The starting design is an 84-residue minibinder modelled against the bacterial export chaperone SecB.

Target sequence: MADNFKLHPIQLLGIQVKELFIRVNGLYETQKSDEGRFQIGIGHSDFDINDSTIDIGLFVRIGQPEIIEEKDITTKFDLKIHLLAKFTVDQERFPMDKLEHWAEHNAPLILYPYIREHVHALTIRAGIAPILLPLMEIPTISVKGNRGEIGDRGK

Starting design: QEEEEEEEEEEDNEFLIFRMRFKHGGWYYTIILAYPIPPGGNGNLTEEELEEIKKEMYSLRREMIEMFSEEEEEEEEEEEEEEQ

The predicted pose of the binder on its target:
Amino acid sequence: MADNFKLHPIQLLGIQVKELFIRVNGLYETQKSDEGRFQIGIGHSDFDINDSTIDIGLFVRIGQPEIIEEKDITTKFDLKIHLLAKFTVDQERFPMDKLEHWAEHNAPLILYPYIREHVHALTIRAGIAPILLPLMEIPTISVKGNRGEIGDRGK
Amino acid sequence: QEEEEEEEEEEDNEFLIFRMRFKHGGWYYTIILAYPIPPGGNGNLTEEELEEIKKEMYSLRREMIEMFSEEEEEEEEEEEEEEQ
């Protein structure tokens, strides 16, 4: 009985909110933004063997928060959120050759509820219609190890 | 015909999903942009629309790199230990 009650070998040590941003650009009828458009960035670090930790980053953007000039703003609101999470990994209990897969597929699912709650809370606080991010069908990521698009991207 | 122009209830826009993957500074990234397709649309985009999306994706990539890689840049020296 007690042996089936062990903690998972990967634990969320903490979440750092790096940025919470919302800007309301006018009353709801000025221009219809693509309030359905959103962007998500997900990243993970290499495993830190000395600390037995891995970092996961999650970034969400709605609207065009980068646009500063008022005459160019066409959205009802703009929002961005940046979270950085640190997980500990028990190297003796977790198959370490599966860690990258976990970071790409499981960690985002663990962190999504936090992002969804932040978006919901920010929209409520800003006095606009509350938004709950949709569940997304994120395609399975078939990765070739650590290869990004390096070539002509210039880094 | 009743015109329920303010009803996004039936909603659920279909989305075009644009994805980019890259690695920089010891981090592995996936960027997703979900671009809604208007009701009744077929998802075809003009060349100008595609170009704007591409610019947006690269802007997002740059922002992600600045947010995350700055904190993990020292890892470079140990990547060679991978012995593959």
């Amino acid at each position: 009985m007690a042996d089936n009650f062990k903690l998972h070998p990967i634990q969320l040590l903490g979440i750092q909110v790096k940025e919470l941003f919302i800007r309301v650009n006018g009353l709801y009828e000025t221009q219809k933004s693509d309030e359905g458009r959103f962007q998500i960035g997900i990243g993970h670090s290499d495993f830190d063997i000395n600390d037995s930790t891995i970092d996961i980053g999650l970034f969400v953007r709605i609207g065009q928060p980068e646009i500063i000039e008022e005459k160019d703003i066409t959205t009802k609101f703009d929002l961005k959120i940046h979270l950085l999470a640190k997980f500990t990994v028990d190297q003796e209990r977790f198959p370490m050759d599966k860690l990258e897969h976990w970071a790409e597929h499981n960690a985002p699912l663990i962190l999504y509820p936090y992002i969804r709650e932040h978006v919901h809370a920010l929209t409520i606080r800003a006095g606009i219609a509350p938004i709950l991010l949709p569940l997304m069908e994120i395609p399975t990521i078939s990765v070739k190890g650590n290869r990004g698009e390096i070539g002509d991207r210039g880094k | 015909q009743e015109e329920e122009e303010e009803e996004e209830e039936e909603e659920d826009n279909e989305f075009l999903i644009f994805r980019m993957r890259f690695k920089h500074g010891g981090w592995y990234y996936t960027i997703i942009l979900a671009y809604p397709i208007p009701p009744g649309g077929n998802g075809n985009l003009t060349e100008e629309e595609l170009e704007e999306i591409k610019k947006e994706m690269y802007s997002l990539r740059r922002e992600m790199i600045e947010m995350f890689s700055e904190e993990e840049e020292e890892e470079e020296e140990e990547e060679e230990e991978e012995e593959q």

The structures and outcomes described here all come from computation, and none has been measured.

The binder's second strand lies along a strand of the target, its Y28, T30, I32 and A34 forming backbone hydrogen bonds with target H44, I42, I40 and F38, respectively. Its second helix covers the adjoining sheet, placing L60, M67 and F68 around target F59 and H82, with glutamates forming salt bridges nearby. Each mutant is compared with the parent sequence, the best design so far, and its mutations are kept only if predicted binding improves.

## E8R/R21L/E72D

Binder E8 and E72 are helical residues with no lasting target contact, while R21, on the first strand, grazes target T140 and E149. The interaction between the target and the E8R/R21L/E72D variant is predicted to suffer. No reliable binding pose emerges, and the faint original contacts do little to explain why.

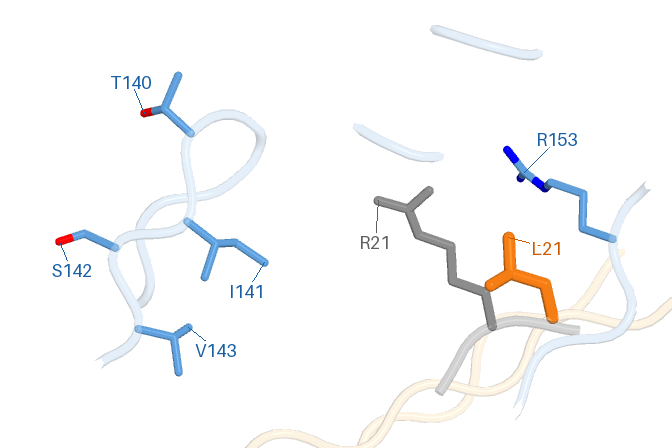
R21L near target T140, I141, S142 and V143, with the old side chain gray, the new one orange and target residues blue, as in all close-ups. In every panel, a dashed line is a polar contact in that particular model; the text counts only contacts that most of the models share.

## F22M/A34S/R61E

Binder A34 pairs with target F38 and packs against it; binder F22 and R61 make no stable contact. The complex with the F22M/A34S/R61E variant is expected to be less tight than with the parent sequence. Its placement is uncertain. A polar serine may suit the phenyl ring of target F38 poorly, though either companion mutation could be responsible.

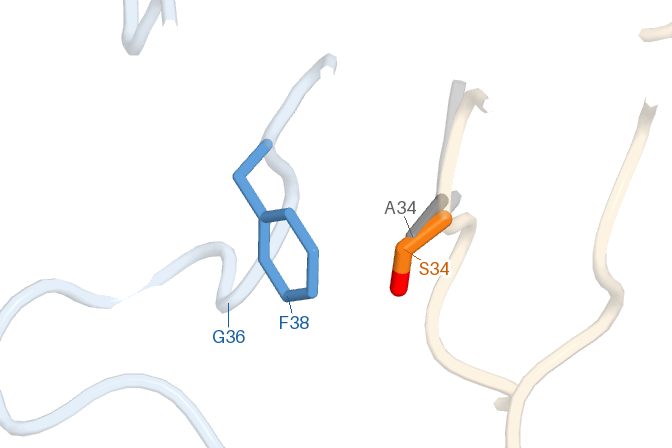
A34S with target G36 and F38.

## F22Y/W27F/L33F

On the second strand, binder W27 spreads across target G43, H44, S45, D55, I56 and L84, and L33 rests on target Q39. Binder F22 has no consistent partner. For the F22Y/W27F/L33F variant, predicted binding is worse, and no pose is well defined. Phenylalanine may cover the tryptophan's patch incompletely, but that effect is not isolated here.

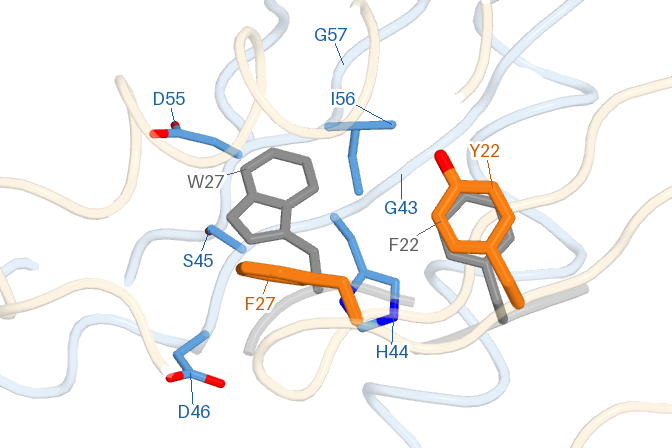
W27F and F22Y, shown with target G43 to D46 and D55 to G57.

## R21M/Y58N/E82F

Binder R21 only brushes target T140 and E149, and Y58 and E82, in the second helix, hold no steady contact. R21M/Y58N/E82F probably impairs binding. The model cannot place this mutant with confidence, and no substantial interface contact accounts for the loss.

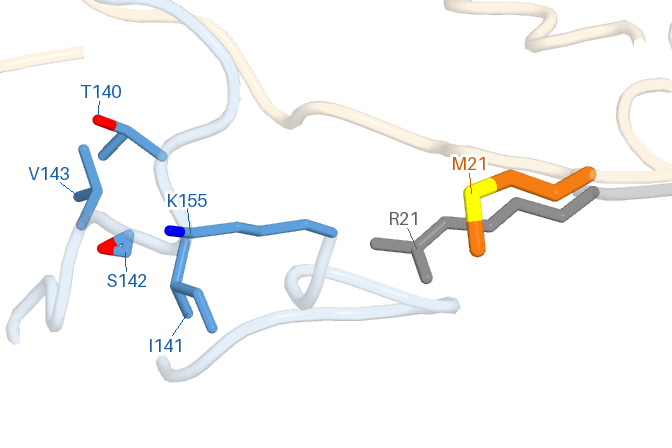
R21M beside target T140, I141, S142 and V143.

## R19Q

Binder R19, on the first strand, lies against target P139. The interaction with the R19Q variant is predicted to be essentially unaffected. The pose shifts, leaving the glutamine just touching target I141. Binder F18 gains packing on target I150, while binder E63 loses its salt bridge to target K80. The arginine's charge appears dispensable in this design.

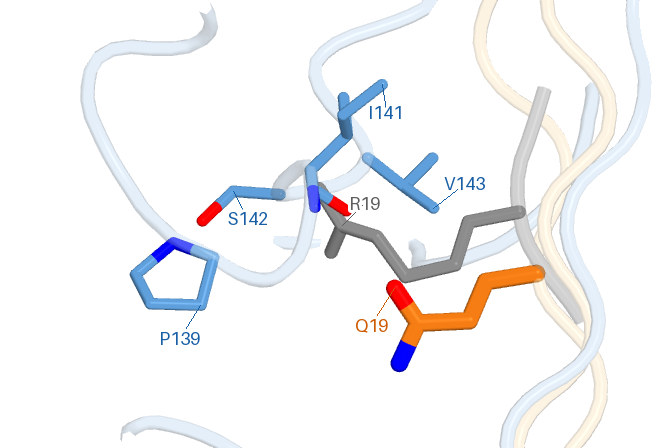
R19Q with target P139, I141, S142 and V143.

## W27Y

The indole ring of binder W27 covers target G43 to S45 and reaches target D55, I56 and L84. The modelled complex with the W27Y variant is weaker than with the parent sequence, and has no dependable pose. Aromatic character alone seems insufficient. Glycine leaves open space on a sheet, which tryptophan's fused rings probably fill better than tyrosine's single ring.

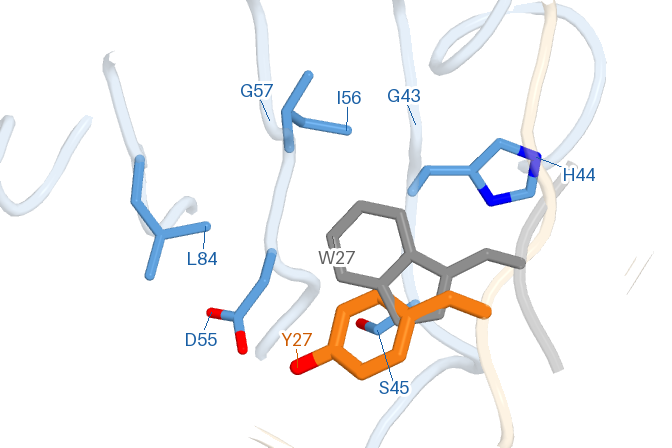
W27Y among target G43, H44, S45, D55, I56 and L84.

## E56I/E63W/E71A

These mutations replace glutamates in the binder's second helix. E56 forms a salt bridge with target R37 and a hydrogen bond with target Q39, and E71 pairs with target K18. E63 bridges to target R61 and K80 and packs on target F59, though it lies near acidic target E19 and E66. For the E56I/E63W/E71A variant, the interface is computed to bind worse. No convincing pose remains, plausibly because several charge pairs disappear together.

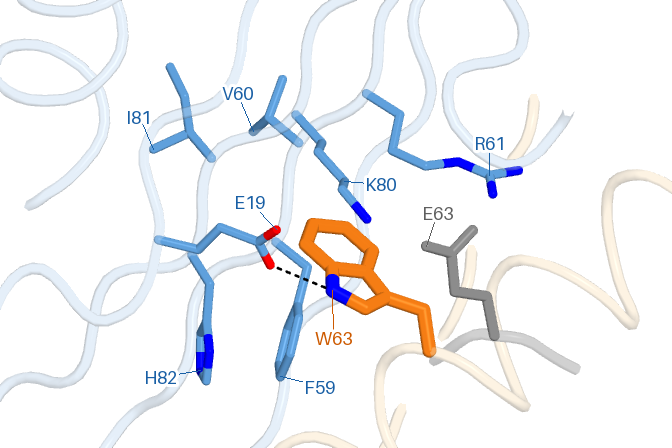
E63W with target E19, F59, R61, K80 and H82.

## F15L

Binder F15, on the first strand, packs against target F38. F15L probably makes little difference to binding. The leucine keeps no regular contact, but the binder shifts and its F18 meets target I150. The original aromatic contact seems to be minor or easily replaced.

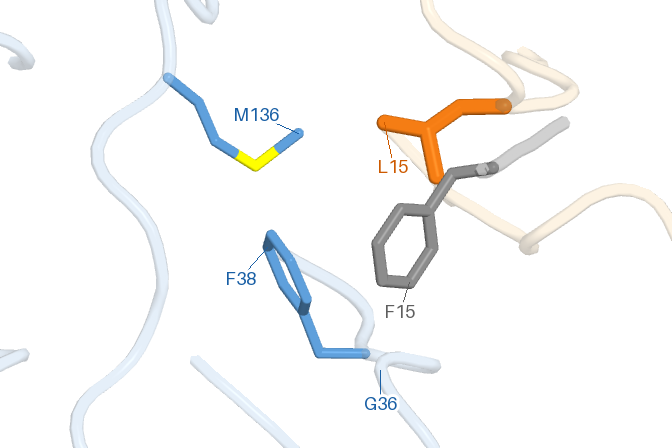
F15L near target G36, F38 and M136.

## E72K

Binder E72, in the second helix, has no persistent target partner. The predicted interaction with the E72K variant is about unchanged. The lysine finds no partner either, although the pose moves and binder E71 now packs on target K18. Charge probably matters little this far from the target.

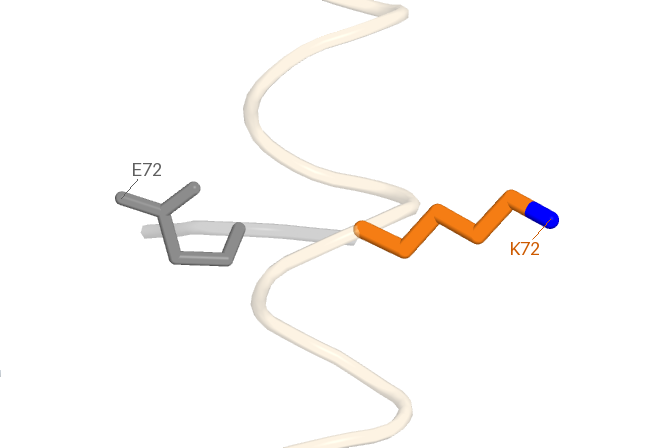
E72K, with the old binder laid onto the new pose and no target residue close enough to draw.

## K23E

Binder K23, on the first strand, does not steadily engage the target. The complex with the K23E variant is expected to be about as tight as with the parent sequence. The glutamate also stays free, and a shift in pose separates binder W27 from target I56. With no partner for either side chain, the charge reversal seems harmless.

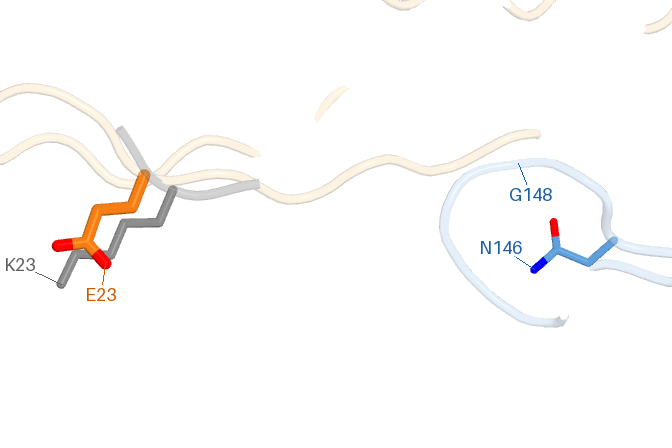
K23E with target N146 and G148.

## F68I

From the second helix, binder F68 packs on target G57, H82 and L84. For the F68I variant, modelled binding is much the same. Isoleucine only skims target L84. In the shifted pose, binder E52 gains a salt bridge to target R37, while binder F15, E56 and E63 lose contacts with target F38, Q39 and F59, respectively. The ring at 68 apparently contributes less than its contacts suggest.

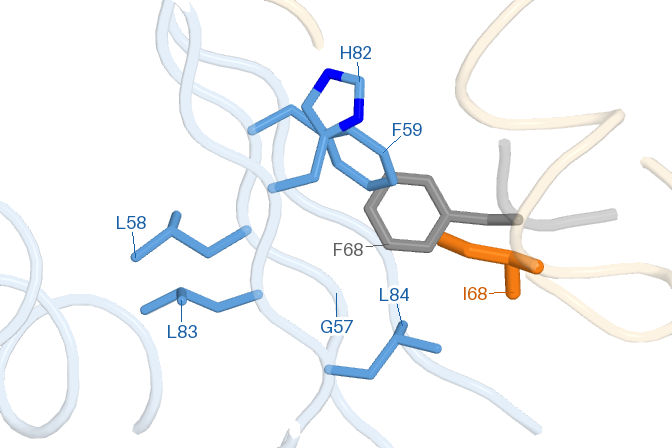
F68I near target G57, F59, H82 and L84.

## K23L/W27S/T30L

Binder K23 is unpartnered, W27 covers the patch around target G43, and T30 pairs through its backbone with target I42. K23L/W27S/T30L probably weakens binding, and the mutant has no trustworthy pose. Losing the indole is a likely cause, given W27Y, although the other mutations may contribute.

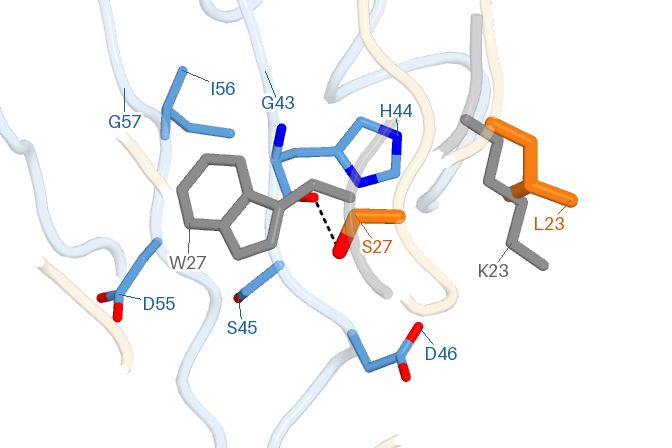
W27S and K23L, shown with target G43 to D46 and D55 to G57.

## A34F

Binder A34 bonds to the backbone of target F38 and offers its ring only a methyl group. The interaction with the A34F variant is predicted to benefit, and this mutant becomes the parent sequence.

F34 keeps both contacts and also reaches target M136. As the pose adjusts, binder I32 packs on target I40, while binder F15 leaves target F38 and binder P36 leaves target G36 and R37. The larger ring probably buries hydrophobic surface that alanine could not reach.

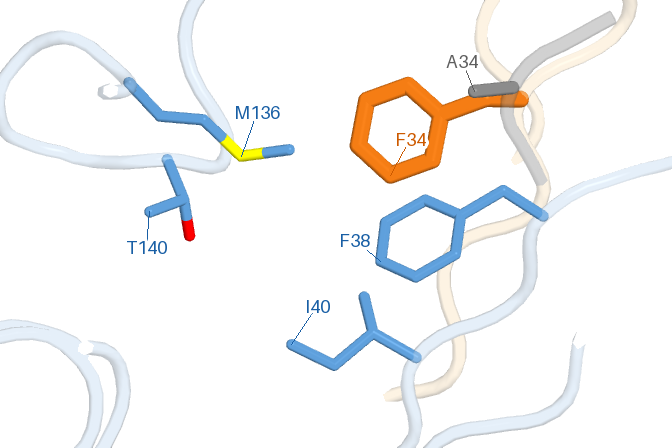
A34F with target F38, I40, M136 and T140.

## G26L/F34T/E63K

Binder G26, in a loop, makes a backbone hydrogen bond with target D46, and F34 packs on target F38 and M136. Binder E63 touches target F59 and H82 and forms salt bridges with target R61 and K80. The complex with the G26L/F34T/E63K variant is predicted to be far weaker than with the parent sequence.

No credible pose is found. Leucine may strain the loop, threonine gives up the aromatic packing, and lysine puts positive charge beside basic residues, but these effects cannot be separated.

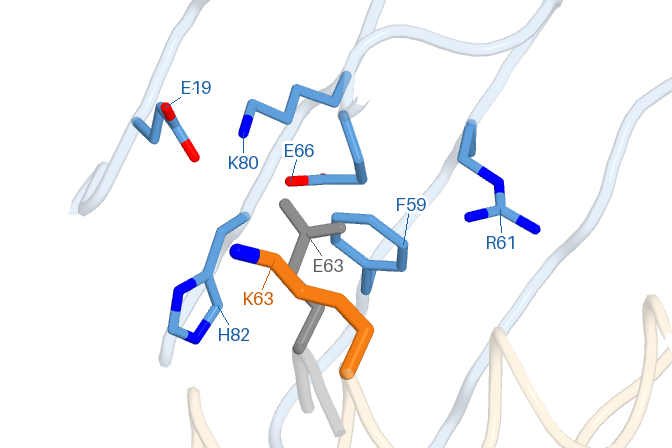
E63K among target E19, F59, R61, E66, K80 and H82.

## L60F

Binder L60 points from the second helix onto target Q39, F59 and R61. For the L60F variant, the interface is computed to bind better, making it the new parent sequence.

Phenylalanine retains those partners and adds target I40, G41 and V60. The pose shifts: binder F15 meets target F38 and P134 and binder P36 regains target G36, while binder I32 and F68 release target I40 and G57, respectively. A flat ring probably fills the space over target G41 better than leucine, much as binder W27 covers target G43.

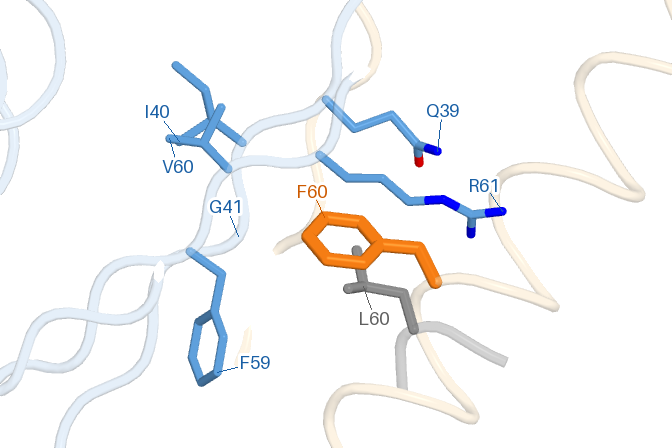
L60F with target Q39, I40, G41, F59, V60 and R61.

## Y28T

Binder Y28 pairs with target H44, packs against it and hydrogen-bonds to target D46. Y28T probably leaves binding about where it was. Threonine keeps both interactions with target H44 but drops the bond to D46. Elsewhere, binder R21 gains a salt bridge with target E100, and binder E71 stops packing on target K18. Backbone pairing, which strand-favoring threonine preserves, seems to be this position's main role.

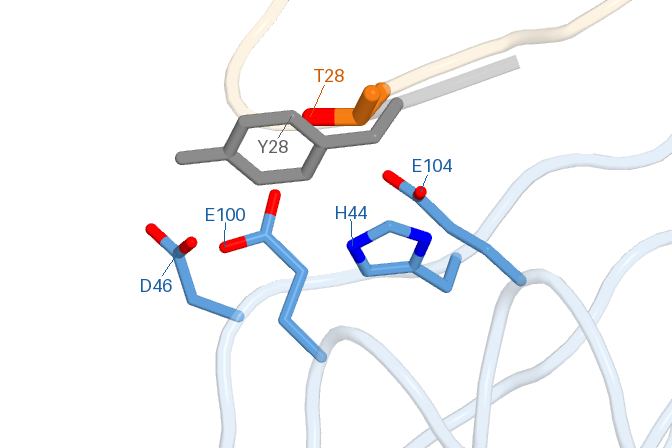
Y28T near target H44, D46, E100 and E104.

## Y29F/I32F/F68Q

In the parent sequence, binder Y29 packs on target G43 and F59, I32 pairs with the backbone of target I40, and F68 no longer holds a steady contact. The interaction with the Y29F/I32F/F68Q variant is expected to benefit, and all three mutations are carried forward.

F29 keeps the tyrosine's partners, Q68 stays free, and F32 adds packing on target I42 and P139. Binder Y28 loses its bond to target D46. The added hydrophobic packing is a plausible explanation, but no mutant tests I32F alone.

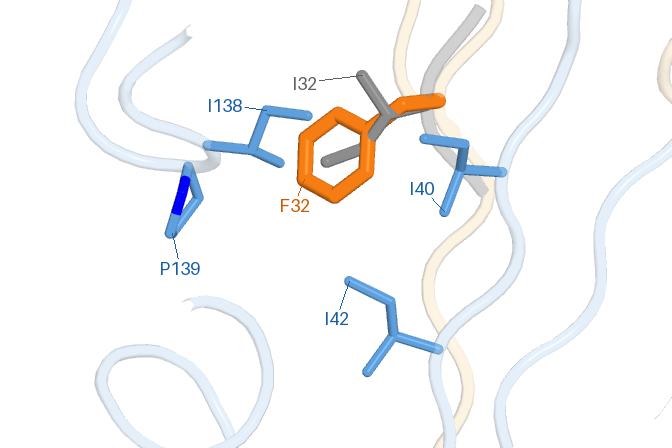
I32F with target I40, I42, I138 and P139.

## E10Y/M64V/E81A

Binder M64 rests on target G41 and F59, whereas E10, in a loop, and E81, in the second helix, lack stable contacts. The modelled complex with the E10Y/M64V/E81A variant is about as tight as with the parent sequence. Y10 and A81 remain unengaged, and valine touches only target F59. Binder I31 takes up contact with target G41, perhaps compensating for the shorter side chain, while binder F32 loses target I42.

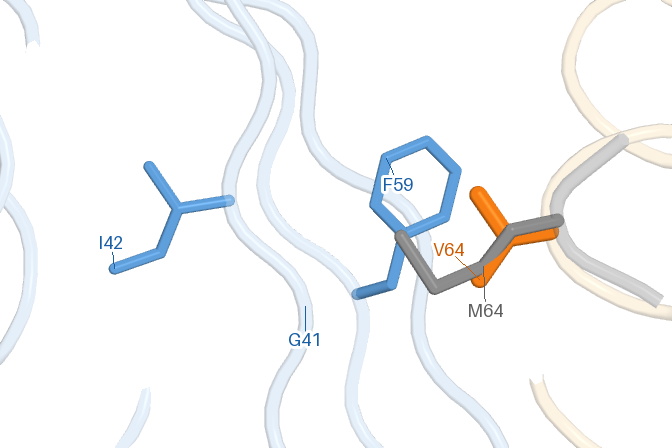
M64V with target G41, I42 and F59.

## W27T

Binder W27 now spans target G43 to S45, D55 to G57, and L84. For the W27T variant, predicted binding is worse. Threonine touches only target H44, and the pose shifts. Binder Y28 loses its backbone bond and packing with target H44, and binder F29 leaves target F59. The indole thus appears to hold this end of the paired strand in place.

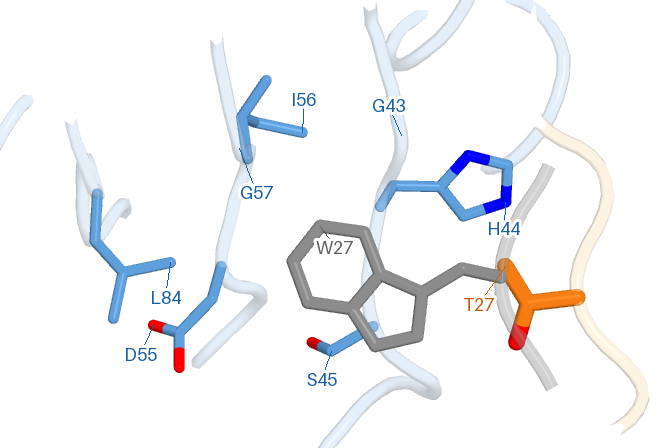
W27T among target G43, H44, S45, D55, I56, G57 and L84.

## What the target wants from a binder

The best design carries Y29F/I32F/A34F/L60F/F68Q. It has a confidently modelled interface and is predicted to bind far better than the starting design.

Final design: QEEEEEEEEEEDNEFLIFRMRFKHGGWYFTIFLFYPIPPGGNGNLTEEELEEIKKEMYSFRREMIEMQSEEEEEEEEEEEEEEQ

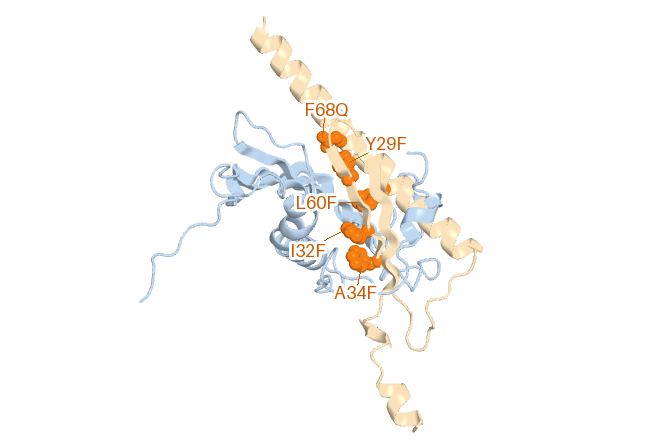
The final complex, with the target pale blue, the binder pale orange and the side chains that differ from the start as orange spheres.

The predictions favor a binder strand that pairs through positions 28, 30, 32 and 34 with the target strand from H44 to F38, supported by large aromatic side chains. The clearest preferences are tryptophan at binder position 27 over target G43, phenylalanine at 34 against target F38 and M136, and phenylalanine at 60 over target G41 and F59. Phenylalanines at 29 and 32 also fit, though they are tested only within a combination.

Around this core, the predictions favor keeping binder E56, E63 and E71 opposite target R37, K80 and K18, again on evidence from combined mutations. Binder positions 15, 19, 23, 28, 64, 68 and 72 each tolerate a substitution, so a visible contact need not be an important one. The changes to avoid are shrinking binder W27, even to another aromatic residue, and, less certainly, putting a small polar residue at 34 or stripping the acidic side chains that face the target's basic residues.